Side-chain changes in a minibinder against a DUF5678 protein

The target is a DUF5678 domain-containing protein from Acidobacteriota, and the sequence used here may be a single domain of it. The site spans several strands, parts of nearby helices and the C-terminal loop.

Target sequence: MTTAAADVRLELLNKAPLDSWVALSEDETRIVAVGATYEEAARKSELAGVSDPVLLKTPKMWLPLSV

Starting minibinder, 79 residues: SKSLDQLILEAQDKLEEEGITAIIVQKSGDPKILKASLIVAKSKADAERKLDIIEEILSDIRNFMRELGGTLEIEILPN

Here is the predicted structure of the unmutated complex.
């Protein structure tokens, strides 16, 4: 994971829905689609004009940070 | 025969019981590579002490990926 891309991805994930497949732009700078399944998120990304997304599965909950 | 989606859900649940949030990532251009990005509630050192149980929890996903000729990569991120 590159340092710059990882930082942007973490910021986006704070805004993403839980327990969902999230499609990001290829450069991982924006959320382009969300679905309950991999296939749904990928299809919505295609419809939005992004055919090569990065697909993420978010957890059911975020754990409290120790900081 | 469980699907990869089900294996991911089960692993995420078990890791949360250990204080670890898991995000599973796949670039569509590299479908044989999954990355498990692990975010720990306490510290990176605490997660490293738990590597044996983390590996056990992720073993079904690793085996699934190995059958496809692929890999599971693990990254522990600071919180």
């Amino acid at each position: 994971m590159t340092t710059a891309a990882a930082d942007v991805r973490l910021e986006l994930l704070n805004k993403a829905p839980l327990d969902s497949w999230v499609a990001l732009s290829e450069d991982e700078t924006r959320i382009v689609a969300v679905g309950a399944t991999y296939e749904e998120a990928a299809r919505k990304s295609e419809l939005a004009g992004v055919s090569d997304p990065v697909l993420l599965k978010t957890p059911k909950m975020w754990l409290p940070l120790s900081v | 025969s469980k699907s990869l989606d089900q294996l991911i859900l089960e692993a995420q649940d078990k890791l949360e019981e250990e204080g670890i949030t898991a995000i599973i990532v796949q670039k569509s251009g590299d479908p044989k590579i999954l990355k498990a990005s692990l975010i720990v509630a306490k510290s990176k050192a605490d997660a490293e002490r738990k590597l044996d149980i983390i590996e056990e929890i992720l073993s079904d996903i690793r085996n699934f990926m190995r059958e496809l000729g692929g890999t599971l990569e693990i990254e522990i991120l600071p919180n």

All structures and binding outcomes described here are computed, and none has been measured.

In the starting design, the binder's first strand pairs with the target backbone at P53, L55 and K57, while its first helix lies against target W21, K57 and K60. Mutations are always in the binder, and each mutant is compared with the current lead, initially the starting design.

I24F, in the first strand, comes out ahead in the prediction. Both residues make a backbone hydrogen bond with target K57, so the contacts do not explain the gain. F24 is carried forward.

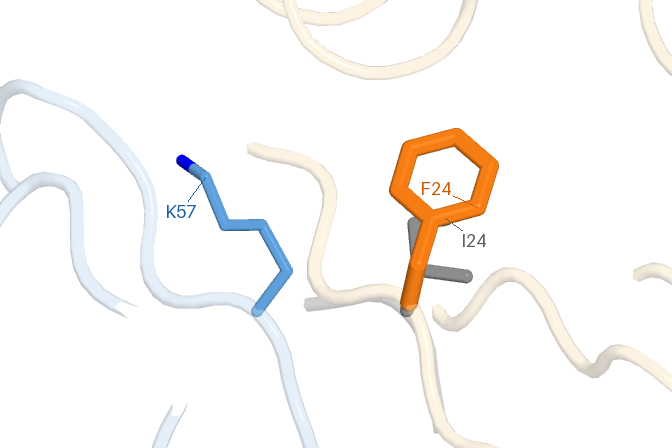
I24F beside target K57, with the old side chain in gray, the new one in orange and the target in blue. Throughout, dashed lines are the polar contacts of just the one model drawn; some don't hold up in repeat predictions, and the text doesn't count them.

Q12Y, in the first helix, greatly reduces predicted binding. Glutamine hydrogen-bonds to both the backbone and the side chain of target K57, whereas the tyrosine mutant cannot be placed reliably on the target. A bulky ring probably cannot reproduce the amide's bonding geometry. Q12 stays.

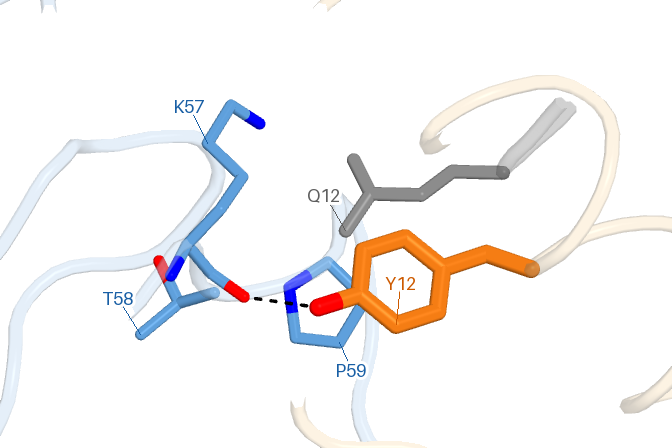
Q12Y with target K57, T58 and P59.

K27L, in the first strand, underperforms in silico and is dropped. Lysine only grazes target P53 and V54. Leucine settles against V54, but neighboring binder Q26 loses its hydrogen bond to target Y38, which may cost more than the nonpolar contact returns.

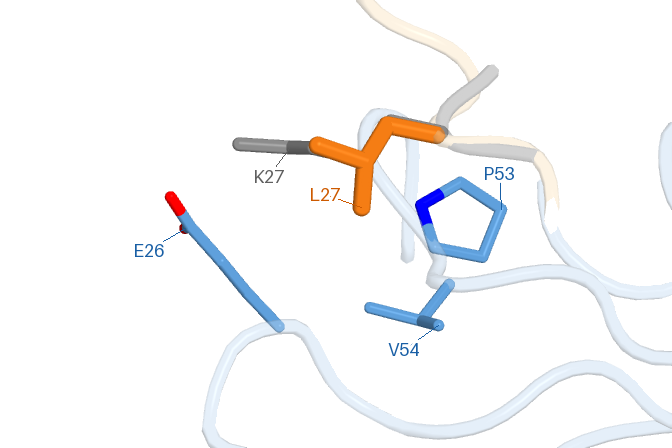
K27L with target E26, P53 and V54.

S28K, in the loop after that strand, is computed to be favorable. Lysine keeps serine's backbone hydrogen bond and packing with target P53 and also reaches target A42. Its long hydrocarbon stem plausibly covers nonpolar surface that serine leaves open. This mutant becomes the current lead.

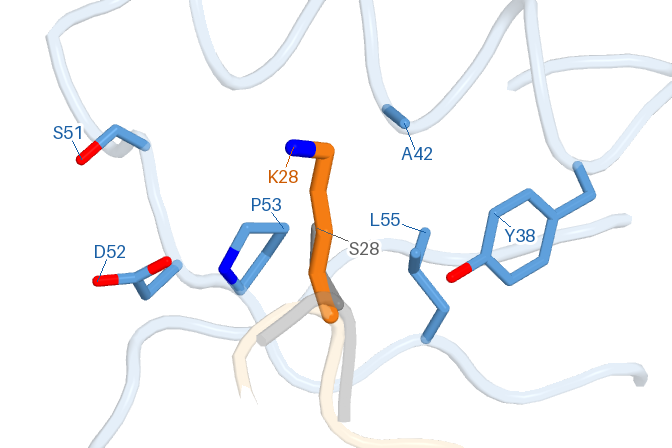
S28K among target Y38, A42, S51, D52, P53 and L55.

With D5E, in the first helix, predicted binding is reduced. Aspartate hydrogen-bonds to target W21; the longer glutamate rests against that ring and bonds to the backbone of target Y38 instead. Binder I39 also gains contact with target L10. Since the charge is the same, the lost W21 bond is a likely cause, and D5 is retained.

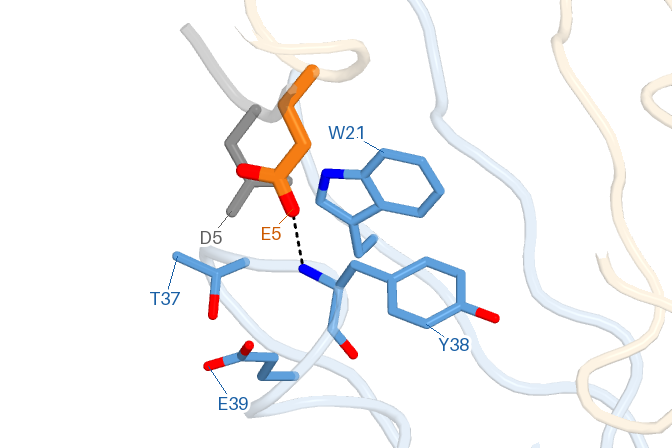
D5E near target W21, T37, Y38 and E39.

V25E, in the first strand, leaves predicted binding essentially unchanged. Glutamate preserves valine's contact with target L56 and adds a salt bridge to target R9, but it also approaches the negatively charged target E28. Attraction and repulsion may cancel. The current lead keeps valine.

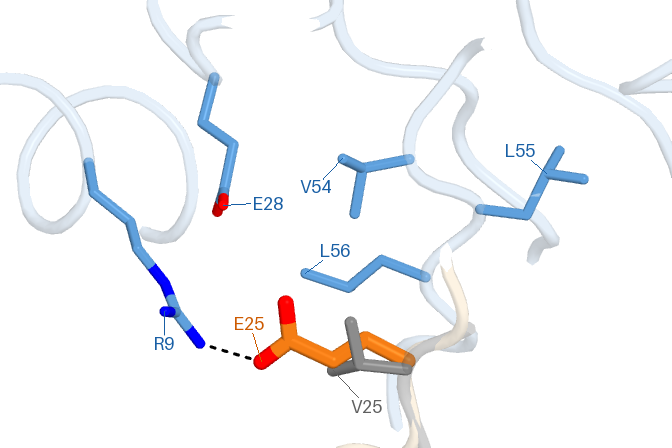
V25E with target R9, E28, V54, L55 and L56.

The first-strand double mutant Q26M and K27D comes out behind in the prediction. Methionine keeps the backbone pairing with target L55 but loses glutamine's hydrogen bond and packing with target Y38. Aspartate, like lysine, only skims target P53 and V54, while binder K28 gains contact with target D52. Losing Y38 is a plausible cause, although the two mutations cannot be judged separately. Neither is kept.

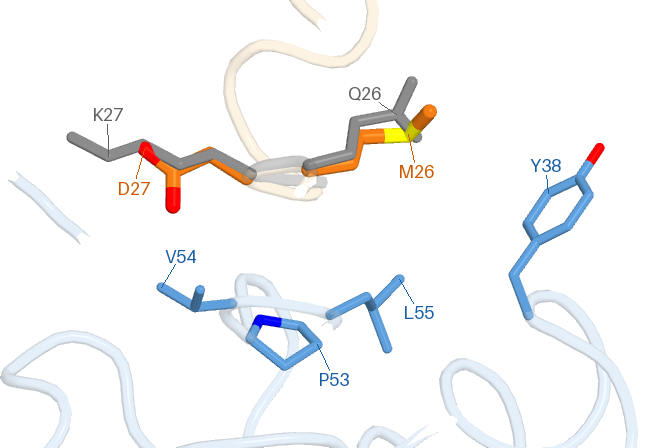
Q26M and K27D with target Y38, P53, V54 and L55.

Q12K is computed to be strongly unfavorable and is discarded. Where glutamine bonds to target K57, lysine yields no dependable model of the complex. It cannot accept a hydrogen bond and would bring positive charge toward K57. Taken with Q12Y, this suggests that the position needs the amide's particular size and bonding pattern.

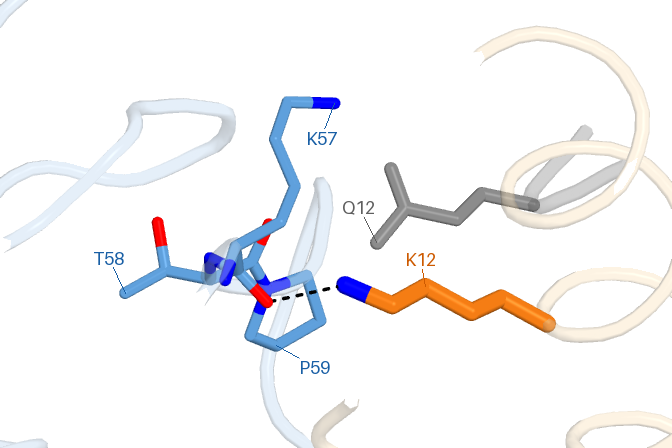
Q12K with target K57, T58 and P59.

Together, L9S in the first helix and S37H in the second strand outperform the current lead in silico. Leucine lies against target K57, whereas serine hydrogen-bonds to target K60 through both backbone and hydroxyl. Binder D13 gains packing with K60, and binder Q12 shifts its bond from the backbone of target K57 to that of T58. Neither residue at binder position 37 contacts the target consistently. The polar network around K60 may explain the gain, but neither mutation is tested alone, and both are carried forward.

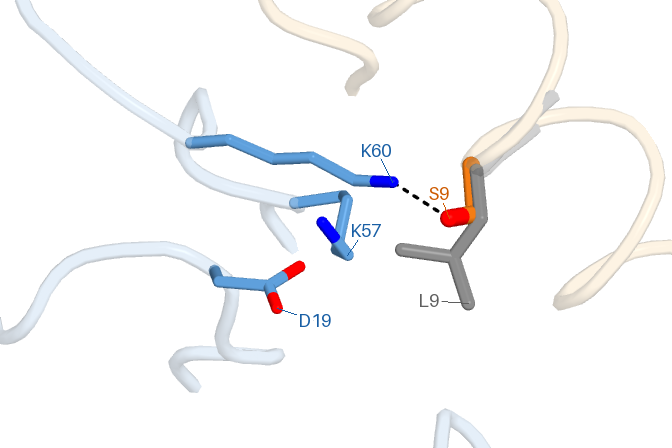
L9S with target D19, K57 and K60.

K28F comes out about level in the prediction. In the current lead, lysine lies against target A42, P53 and L55. Phenylalanine keeps these contacts and the backbone bond to P53 and adds target Y38, while the backbone of binder G29 bonds to target D52. The additions bring no clear benefit, so K28 remains.

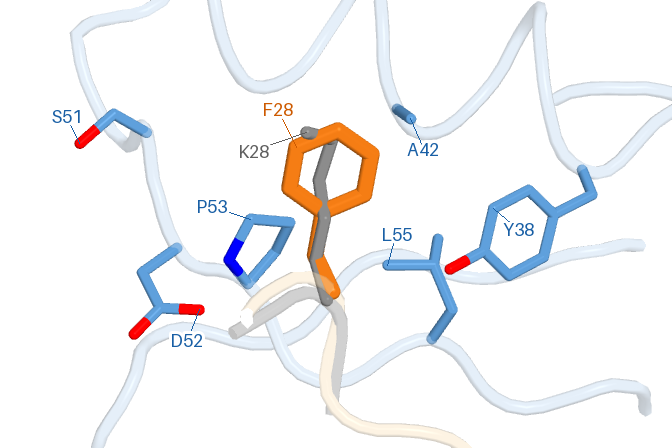
K28F among target Y38, A42, S51, D52, P53 and L55.

E75N, in the third strand, is computed to be neutral and is not adopted. Neither side chain holds a lasting contact with the target, which probably explains why removing the charge matters little.

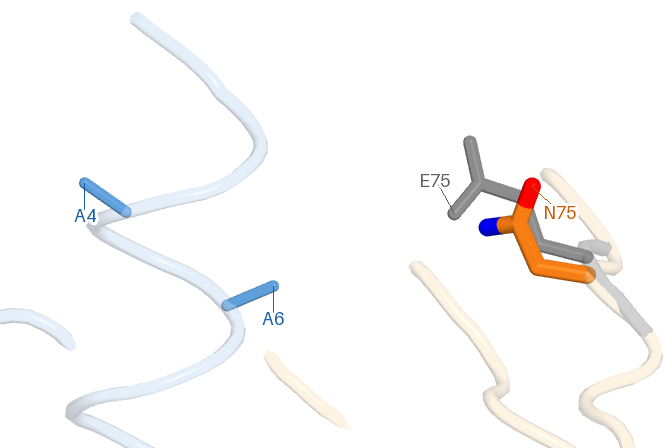
E75N with target A4 and A6.

Predicted binding is about the same with A41T, in a binder loop. Alanine brushes target L63, P64 and S66; threonine sits more closely against L63 and P64 and bonds to S66 through its backbone. These residues lie in the target's terminal loop, where flexibility may limit the value of a contact. A41 stays.

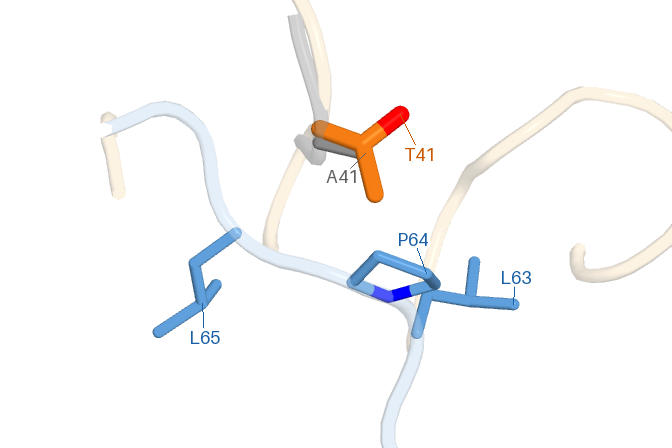
A41T beside target L63, P64 and L65.

Q26N performs on a par with the current lead in silico. The shorter amide retains the hydrogen bond and packing with target Y38 and the backbone pairing with target L55. Binder K27 and K28 gain contact with target V54 and D52, respectively. Either amide appears able to serve Y38, and glutamine is left in place.

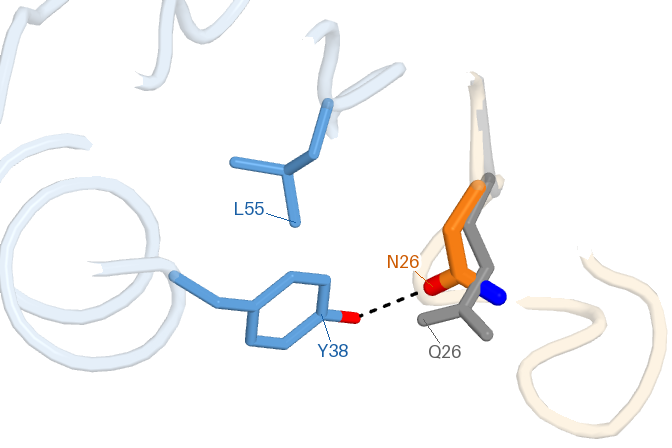
Q26N with target Y38 and L55.

K28I makes no appreciable difference to predicted binding and is not kept. Isoleucine meets target A42, P53 and L55 as lysine does, with the same backbone bond. Because lysine, phenylalanine and isoleucine fare alike, the advantage over serine probably comes from nonpolar bulk rather than charge.

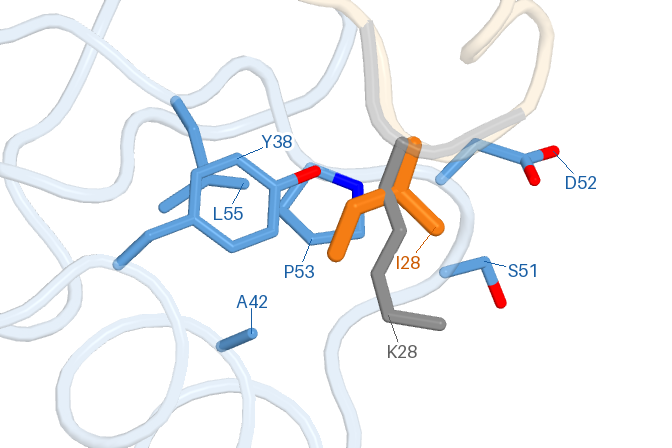
K28I among target Y38, A42, S51, D52, P53 and L55.

E16M, in the first helix, is roughly neutral in the prediction. Glutamate's hydrogen bond to the backbone of target K60 gives way to nonpolar contact with target M61 and L63. Binder S9 loses its backbone bond to K60, and binder Q12 moves its bond from the backbone of target T58 back to K57 and touches target P59. Gains and losses seem to balance, and E16 stays.

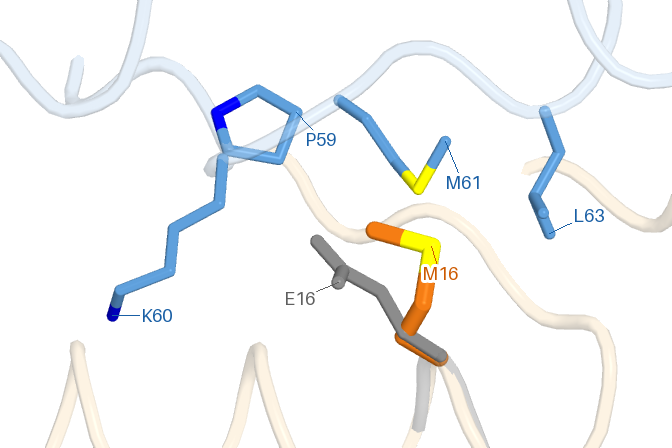
E16M with target P59, K60, M61 and L63.

The charge reversal E75R leaves predicted binding about where it is. Glutamate has no persistent target partner, while arginine forms a salt bridge with target D7. Binder I23 and H37 also pick up contacts with target L13 and V8, respectively. A salt bridge outside the main site may be worth little, and the mutation is set aside.

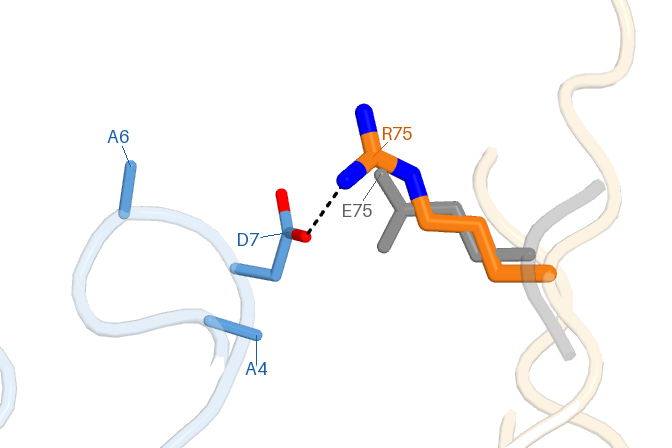
E75R with target A4, A6 and D7.

Combining K27I with A41E is computed to be unfavorable. The light contacts of binder K27 with target P53 and V54 disappear, as do those of binder A41 with the target's terminal loop, and binder K28 loses target A42. That last loss may matter, but neither mutation can be singled out, and both are dropped.

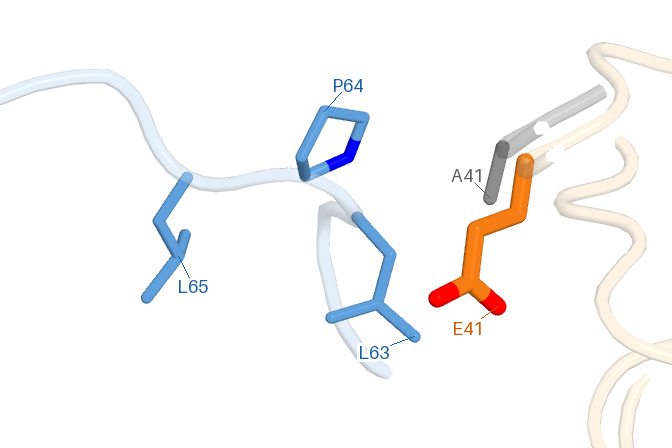
A41E beside target L63, P64 and L65.

The best design overall carries L9S, I24F, S28K and S37H. It comes out far ahead of the starting design in the prediction, and its interface is modelled with confidence.

Final sequence: SKSLDQLISEAQDKLEEEGITAIFVQKKGDPKILKAHLIVAKSKADAERKLDIIEEILSDIRNFMRELGGTLEIEILPN

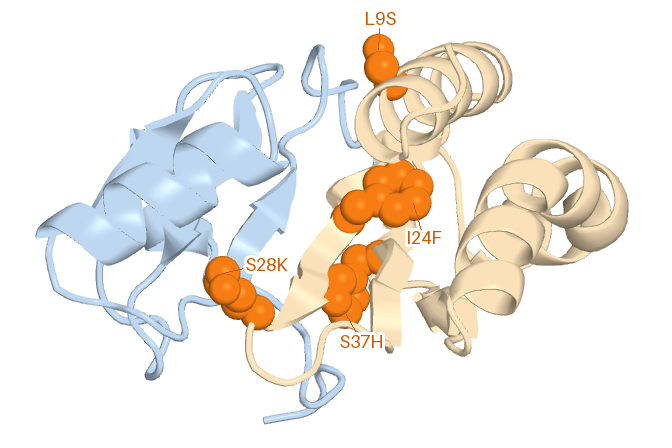
The final complex, with the target in pale blue, the binder in pale orange and side chains that differ from the start as orange spheres.

For this target, the predictions favor a binder whose backbone at positions 24, 26 and 28 pairs with target K57, L55 and P53. Alongside, binder T21, I23 and V25 cover the nonpolar surface of target L56, P59 and W62, though these contacts are little tested. Phenylalanine is preferred to isoleucine at binder position 24, either amide at 26 can engage target Y38, and position 28 favors enough hydrocarbon to reach target A42.

On the binder helix, the predictions favor glutamine at 12 for target K57 and aspartate at 5 for target W21. Serine at 9, tested only with H37, joins binder D13 and E16 in a polar network around target K60. The changes to avoid are tyrosine or lysine at 12 above all, then glutamate at 5 and replacement of binder K27, which features only in mutants with reduced predicted binding, although only leucine is tested alone. Extra contacts at the edges, from binder positions 41 and 75, bring no predicted gain.